Scientist: Our target is a STAS domain-containing protein from Micromonosporaceae: MTTATVDVTTSSDGTLVIHPLGRLDAEDTIGLRRTVVRAIRHDRPLRLVLDLTDAVDLDPINLGTLAAACHLGDDHQVAVFLDHRSPALAERLHAAGVPRHRLRHVS

The starting design is a 70-residue minibinder: DEKETELFVENYKELYEGEPGFERRFKEKEEEFREFVKKFFSEKDEKERERIFKQIFEFLEELRKERRKR

The predicted pose of the binder on its target:
């Protein structure tokens, strides 16, 4: 039984990592949104990584939240990167407005 | 269906709550945005859903480009 969770950790260099695990459905949107907003608007790390390497299926609302993180980061001096293993996911994120230089392919 | 539309719209509004100027510009266009989202969630053809999805984020990108200078 898999329940979607969002792990948040801080790397030794101060990078904040938001790591969604599993399927993010429409019901998970509040948790993801609050995590992203807190990270960017309040914590304000120099660098935020959205680690999508274990995310399975992103519902359109959650996709919008991830793309908005890039916009909010620009406004709040947070360098946002999205790590992925799926070219298909990267294309959906790009279509949602994520610039390609923020999309990092992780093998 | 209508619940999904409201969730999407509310989610985006909550994302920009507290971002002055941008929040106001979004409010001015909220009904137009809601209509795009409503169309997306009522569309059954997957190719058309994908097309509308792209339109939603193009709309959002245009709002972002209009943020401010003042």
């Amino acid at each position: 039984m898999t329940t979607a969770t969002v792990d948040v950790t801080t790397s030794s260099d101060g990078t904040l990592v938001i790591h969604p695990l599993g399927r993010l459905d429409a019901e998970d949107t509040i948790g993801l949104r609050r995590t992203v907003v807190r990270a960017i608007r309040h914590d304000r790390p120099l660098r935020l990584v959205l680690d999508l390497t274990d995310a399975v299926d992103l519902d359109p609302i959650n996709l919008g939240t991830l793309a908005a993180a890039c916009h909010l980061g620009d406004d709040h001096q947070v360098a946002v990167f999205l790590d992925h293993r799926s070219p298909a996911l990267a294309e959906r994120l790009h279509a949602a407005g994520v610039p390609r230089h923020r999309l990092r392919h992780v093998s | 269906d209508e619940k999904e539309t409201e969730l999407f719209v509310e989610n985006y509004k909550e994302l920009y709550e507290g971002e002055p100027g941008f929040e106001r510009r979004f409010k001015e266009k909220e009904e137009e945005f809601r209509e795009f989202v409503k169309k997306f969630f009522s569309e059954k053809d997957e190719k058309e859903r994908e097309r509308i999805f792209k339109q939603i984020f193009e709309f959002l990108e245009e709002l972002r480009k209009e943020r401010r200078k003042r």

How does it sit?

Colleague: Its first and third helices, helped by a loop and one residue of the second helix, lie against a mostly helical target surface. That surface offers nonpolar P60, I61, A68 and L72, flanked by charged R33, R41 and D75. All structures and binding effects here come from computation, not laboratory measurement.

Scientist: Does changing the binder's E to I at position 14 and Y to F at 16 reduce predicted binding?

Colleague: Yes, sharply. In the first helix, E14 lies against target R33, while Y16 touches target A68 and L72 and hydrogen-bonds to H71. The replacements remove a charge and a hydroxyl, and the mutant has no reliable pose to show which matters. The start remains the running best.

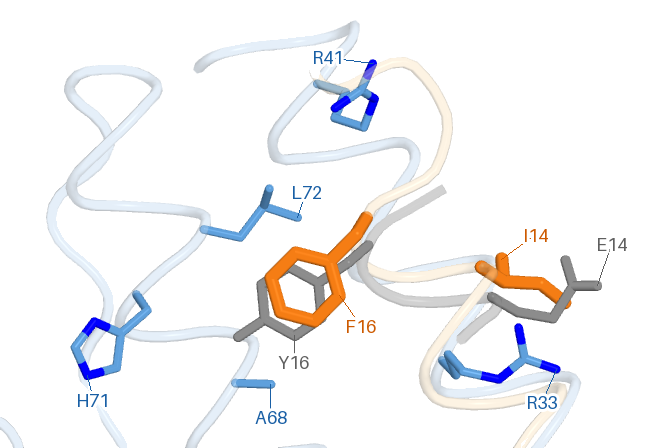
Y to F at 16 and E to I at 14 near target R33, H71 and L72, with old side chains gray, new ones orange and target residues blue. Here and below, any dashes link polar atoms that lie close in one sampled model; the description keeps to bonds found in a majority of the models.

Scientist: Explain briefly how E to F at position 4, Y to F at 16 and F to W at 40 change binding.

Colleague: They erode predicted binding severely. First-helix E4 only grazes target I61, and second-helix F40 rests on target P60. Both grow bulkier, and position 16 again loses its hydroxyl. With no convincing placement, the cause stays open.

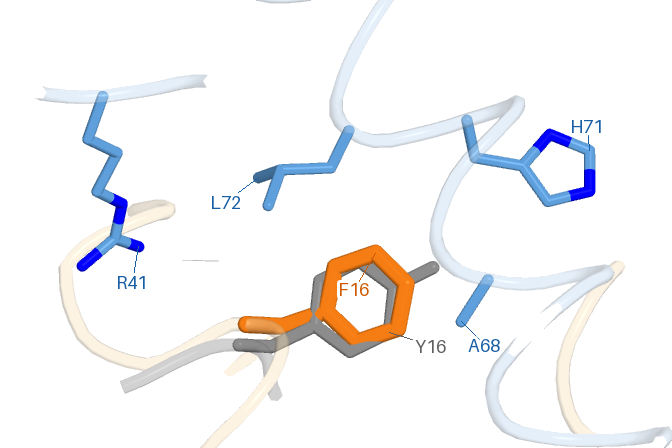
Y to F at 16 beside target A68, H71 and L72.

Scientist: What happens if we go with E to K at position 19, F to W at 40 and R to E at 64?

Colleague: Predicted binding gets much weaker, with no dependable pose. Loop residue E19 forms a salt bridge with target R41 and a hydrogen bond to H76, though it lies near negative D75. Lysine might repel R41. Third-helix R64 also gives up the group that hydrogen-bonds to target H71.

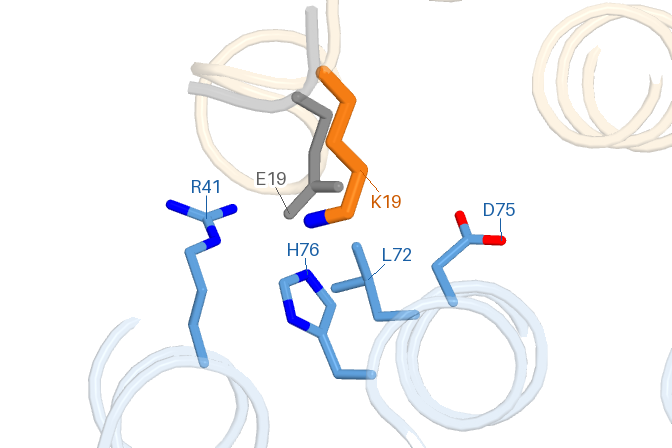
E to K at 19, laid onto the earlier pose, near target R41, D75 and H76.

Scientist: Do L to Q at position 7, L to W at 15 and E to Y at 19 reduce binding?

Colleague: Yes, the predicted drop is large, and the binder finds no settled position. In the first helix, L7 just brushes target I61, but L15 nestles among target R33, T65 and A68, its backbone hydrogen-bonding to R41. Tryptophan may be too big there, though it isn't tested alone.

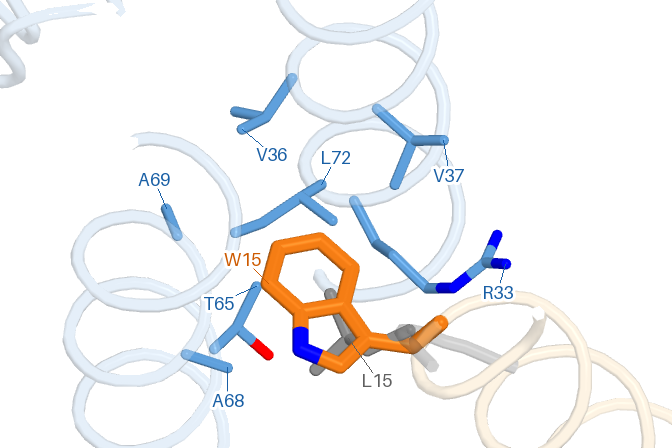
L to W at 15 among target R33, T65 and A68.

Scientist: How do N to F at position 11, E to Q at 17, E to P at 19 and F to M at 57 change things?

Colleague: They badly erode predicted binding and leave the pose uncertain. First-helix N11 hydrogen-bonds to target R33 and T65, which phenylalanine's ring cannot do. Proline could also reshape the loop, where E17's backbone binds target R41. Third-helix F57, covering target G64 and A96, loses its ring too.

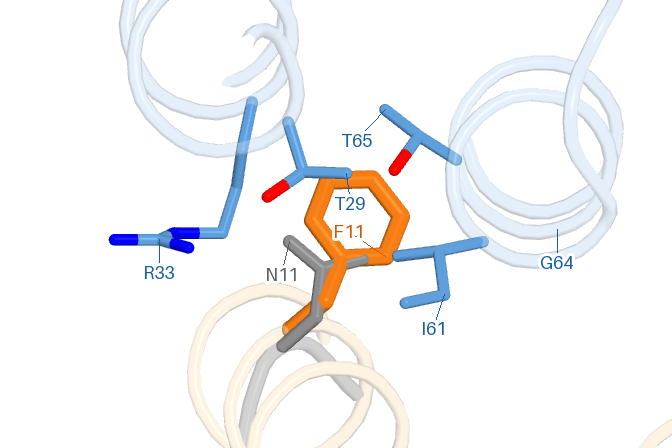
N to F at 11, laid onto the earlier pose, near target R33, I61 and T65.

Scientist: What happens with F to M at position 8, N to V at 11 and Y to W at 16?

Colleague: Binding is predicted to weaken greatly, and no trustworthy arrangement emerges. First-helix F8 leans on target I61. Valine cannot make N11's hydrogen bonds, and tryptophan needs more room than Y16, so either could be responsible.

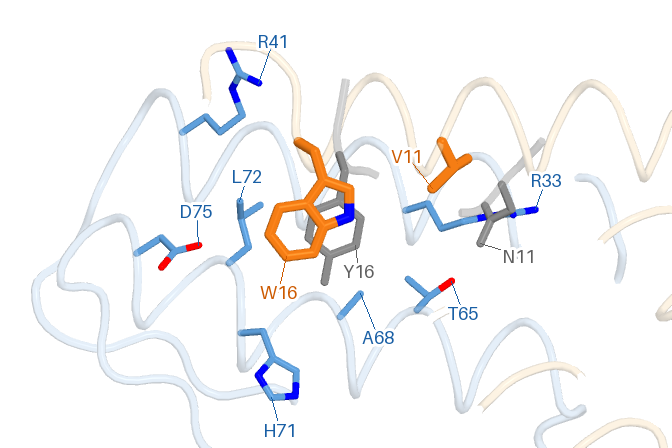
N to V at 11 and Y to W at 16 near target R33, T65 and H71.

Scientist: Do E to N at position 19 and F to E at 57 reduce binding?

Colleague: Yes, heavily in the prediction, which cannot place the binder with confidence. Asparagine gives up the salt bridge to target R41, and glutamate brings charge to the nonpolar patch under F57, where burying it is probably costly.

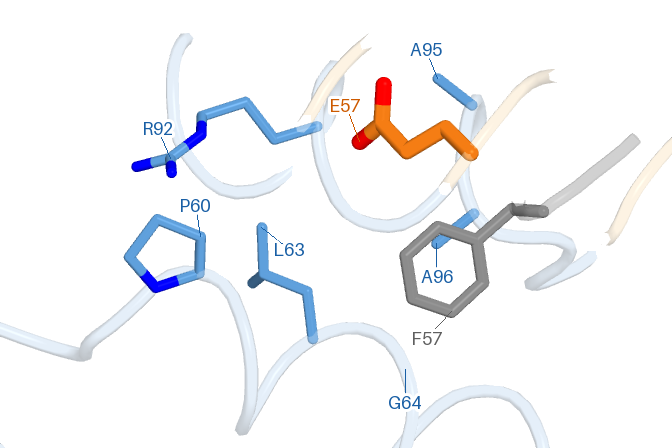
F to E at 57 near target L63, G64 and A96.

Scientist: Explain how E to L at position 4 and L to K at 7 change binding.

Colleague: They boost predicted binding, and this mutant becomes the running best. Both old residues scarcely reach target I61. L4 stays peripheral, but K7 lies against I61 and hydrogen-bonds to the backbone of target A26. Lysine's greasy stem and polar tip plausibly suit this edge, although the pair shares the credit.

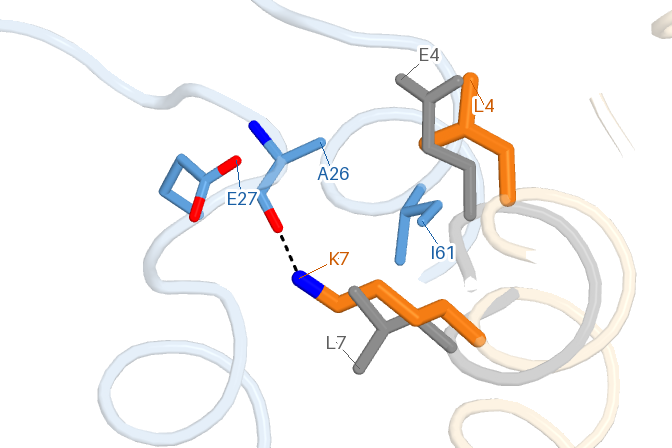
L to K at 7 and E to L at 4 near target A26, E27 and I61.

Scientist: What happens if we go with L to F at position 15, Y to T at 16, E to T at 19 and K to E at 54?

Colleague: Predicted binding falls far below the running best, with no clear pose. Third-helix K54 hardly touches target A95, so the others are likelier causes. Position 15 grows, while the short threonines may not reach target L72.

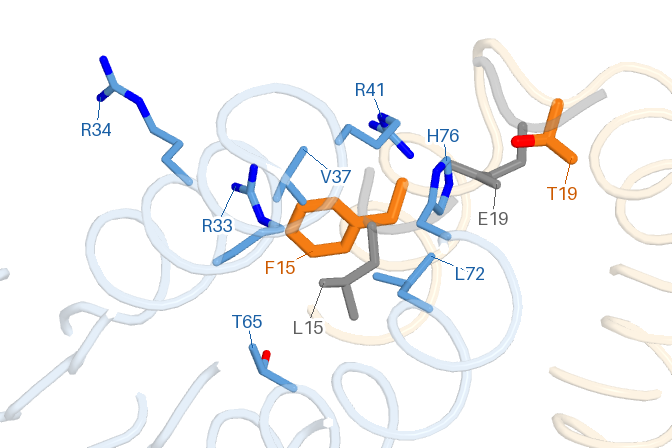
L to F at 15 and E to T at 19, laid onto the earlier pose, near target R33, R41 and L72.

Scientist: Do E to R at position 14 and L to R at 15 reduce binding?

Colleague: Yes, a steep loss is predicted, and the placement is unreliable. Both original residues touch target R33, so two arginines may bring repulsion where there was packing.

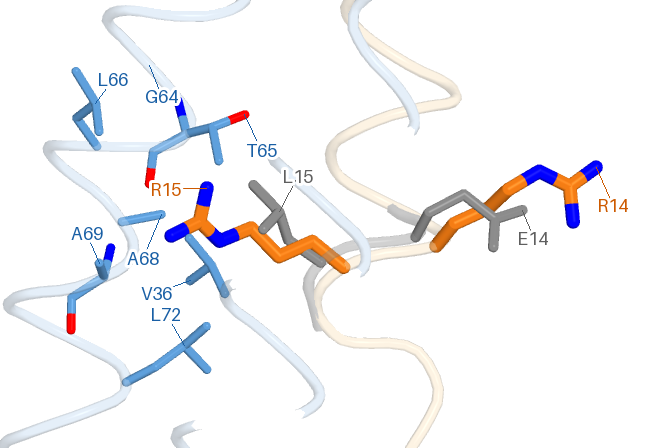
L to R at 15 and E to R at 14, laid onto the earlier pose, with target T65, A68 and L72.

Scientist: How do E to K at position 17, R to K at 25, E to A at 50 and F to L at 53 change binding?

Colleague: They boost it in the prediction, and all four carry forward. K17 keeps the backbone bond to target R41, while second-helix K25 and third-helix A50 make no lasting contact. Third-helix F53 touches target L63 and A96, whereas L53 sits on P60. Binder F57 gains target L63 but loses A67, and L15 regains A68. The smaller leucine may let its neighbors settle.

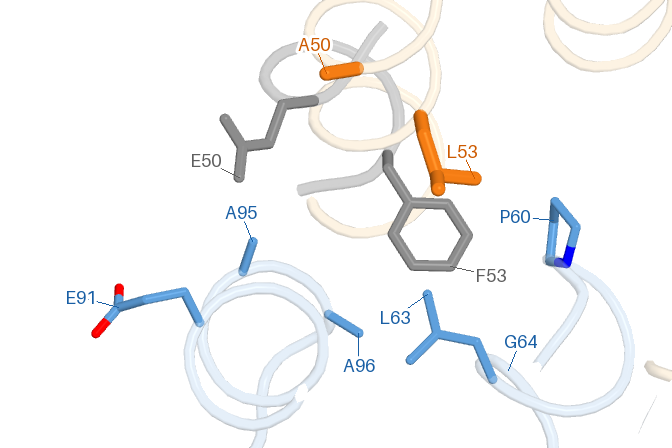
F to L at 53 and E to A at 50 near target P60, L63 and A95.

Scientist: What happens with E to K at position 14, F to K at 40 and R to K at 64?

Colleague: Predicted binding gets far weaker, with no credible pose. One lysine lands beside target R33, another replaces the ring on target P60, and the third removes arginine's flat group from target H71. Any could contribute.

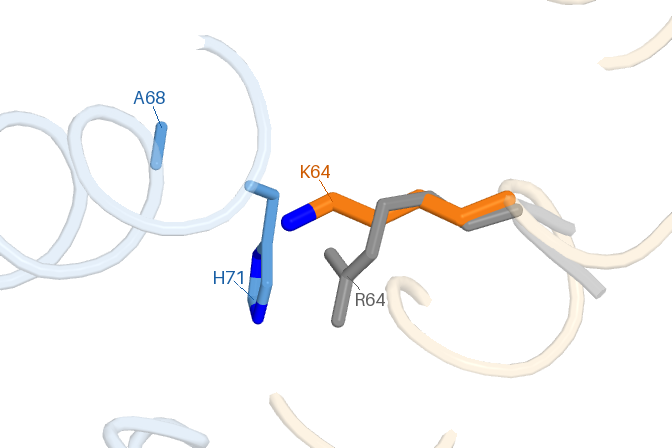
R to K at 64, laid onto the earlier pose, near target A68 and H71.

Scientist: Do F to M at position 8, E to Y at 19 and F to M at 57 reduce binding?

Colleague: No, predicted binding holds, and the running best stays. Y19 loses the salt bridge but packs against target R41 and L72 and hydrogen-bonds to D75 and H76. M8 moves from target P60 and I61 to T29 and I30, and M57 covers G64 and A68. Binder K7 trades target A26 and I61 for a salt bridge with E27. Gains and losses seem to balance, so these replacements need not explain the earlier drops.

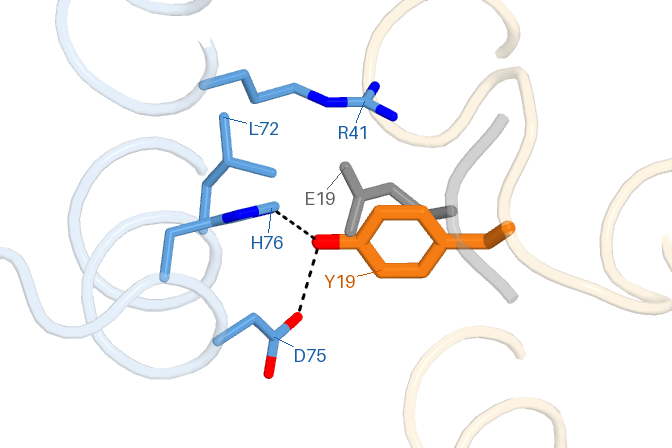
E to Y at 19 among target R41, L72, D75 and H76.

Scientist: Explain how F to Y at position 41, A to E at 50 and E to N at 61 change binding.

Colleague: They raise predicted binding, giving a new running best. None of the old residues holds a target contact. Second-helix Y41 now skims target I61, third-helix N61 skims target H71, and the restored E50 stays clear. Binder E19 gains packing on target R41 while Y12 loses G64. Such small shifts don't clearly explain the gain.

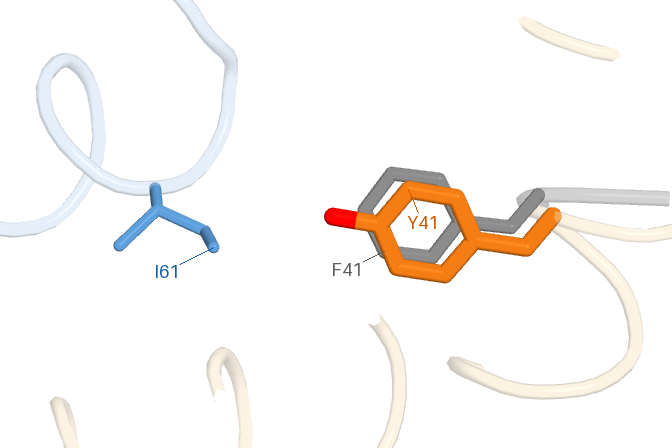
F to Y at 41 near target I61.

Scientist: What happens if we go with F to Y at position 8 and E to D at 14?

Colleague: Predicted binding gets weaker. Y8 keeps target P60 and I61, and D14 even adds a salt bridge to target R33, though binder E19 loses packing on R41. Perhaps the hydroxyl suits that nonpolar patch poorly, or aspartate destabilizes the helix.

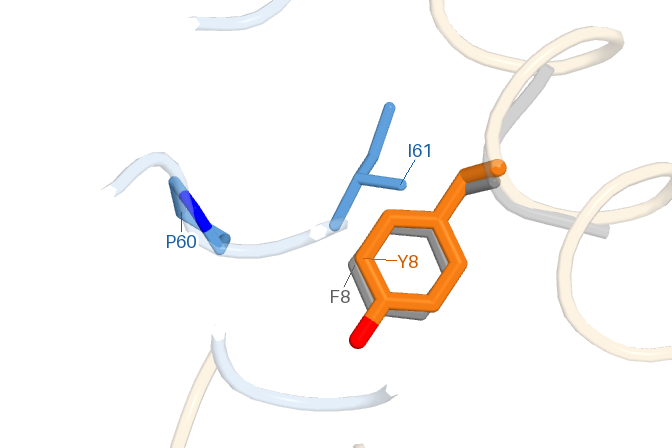
F to Y at 8 beside target P60 and I61.

Scientist: Do K to R at position 25 and R to K at 49 reduce binding?

Colleague: No, it holds in the prediction, and neither is kept. These second- and third-helix positions retain their charge and stay off the target. Elsewhere, binder Y12 gains contact with target G64 as E19 loses packing on R41.

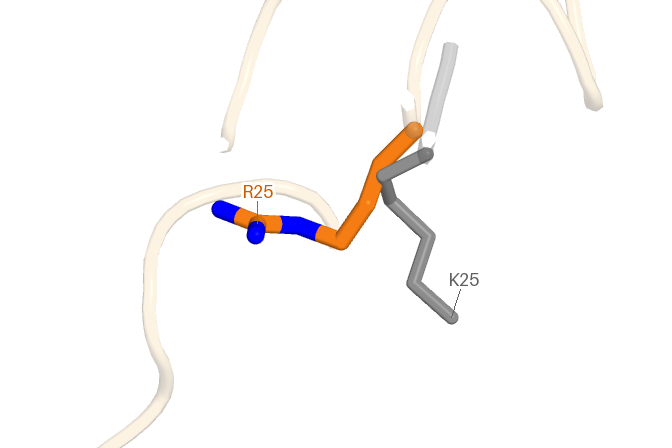
K to R at 25, with no target residue close enough to draw.

Scientist: How do R to K at position 68 and R to E at 70 change binding?

Colleague: They boost predicted binding and join the running best. Third-helix K68 keeps arginine's salt bridge to target D75, binder R67 loses its own, and position 70 in the tail stays out of contact. The contacts don't account for the improvement.

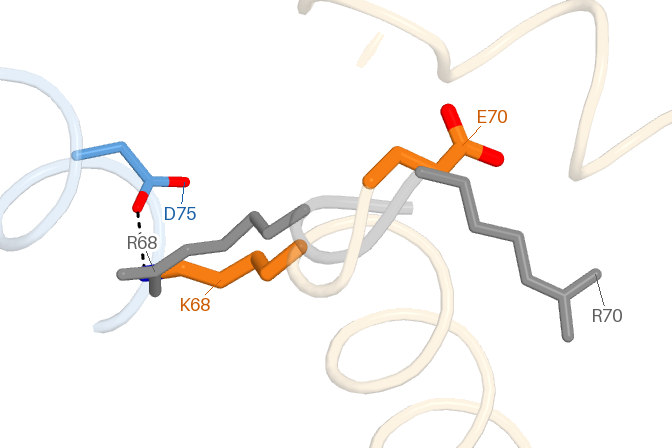
R to K at 68 and R to E at 70, with target D75.

Scientist: What happens with K to T at position 7, L to Q at 53 and K to R at 68?

Colleague: Predicted binding gets much weaker. T7 loses the bond to target A26 and only grazes T29 and I61. Q53 still touches target P60, but with a polar group, and binder F57 loses target L63. R68 hardly reaches target D75, though R67 takes over. Packing probably suffers in both helices.

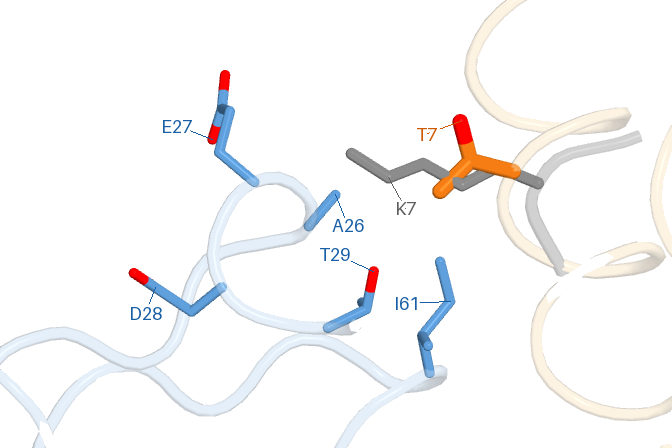
K to T at 7 near target A26, T29 and I61.

Scientist: Do G to R at position 21 and F to H at 40 reduce binding?

Colleague: Yes, a decline is predicted. Loop position 21 stays off the target, though losing glycine may strain the turn. Smaller, more polar H40 only brushes target P60. Binder Y16 regains target H71 and R67 replaces K68 at D75, apparently without compensating.

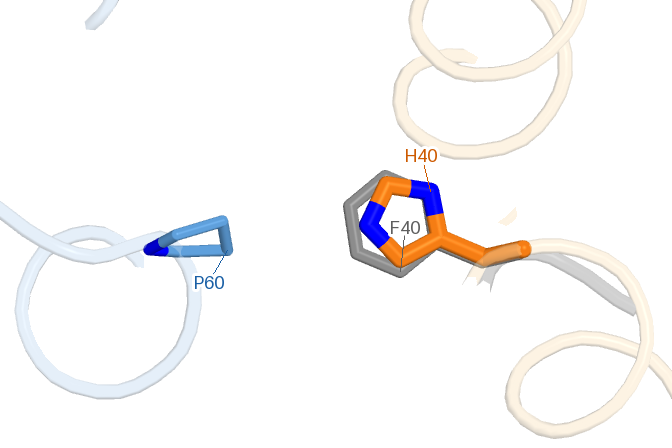
F to H at 40 beside target P60.

Scientist: Which design is best overall?

Colleague: The one that adds K68 and E70 to L4, K7, K17, K25, Y41, L53 and N61. It has a confidently modelled interface and far better predicted binding than the start: DEKLTEKFVENYKELYKGEPGFERKFKEKEEEFREFVKKFYSEKDEKERERILKQIFEFLNELRKERKKE

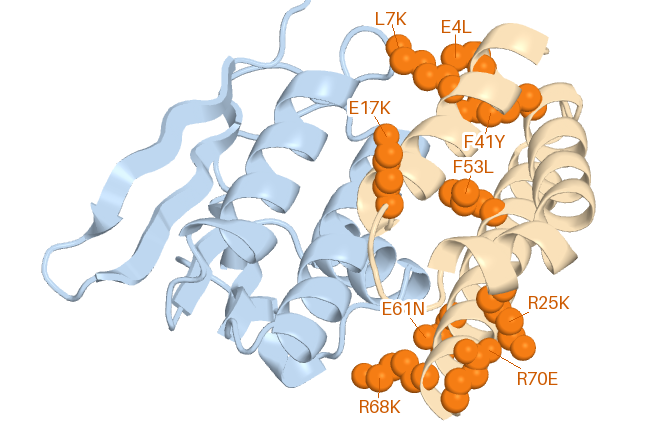
The final complex, target pale blue and binder pale orange, with side chains that differ from the start as orange spheres.

Scientist: So what does this target want from a binder?

Colleague: The predictions favor nonpolar cover for target P60, I61, L63 and G64, supplied by binder F8, F40, L53 and F57, with methionine tolerated at 8 and 57 in one combination. They favor L15 and Y16 over target A68 and L72, and N11 hydrogen-bonding to target R33 and T65, with E14 alongside. At the edges, binder K7 reaches target A26, E19 or Y19 engages R41 and H76, R64 rests on H71, and K68 pairs with D75.

Since replacements always come in groups, the cautions are inferences. The predictions disfavor polar or charged groups at binder positions 40, 53 and 57, extra bulk at 15, nonpolar side chains at 11, and positive charge facing target R33.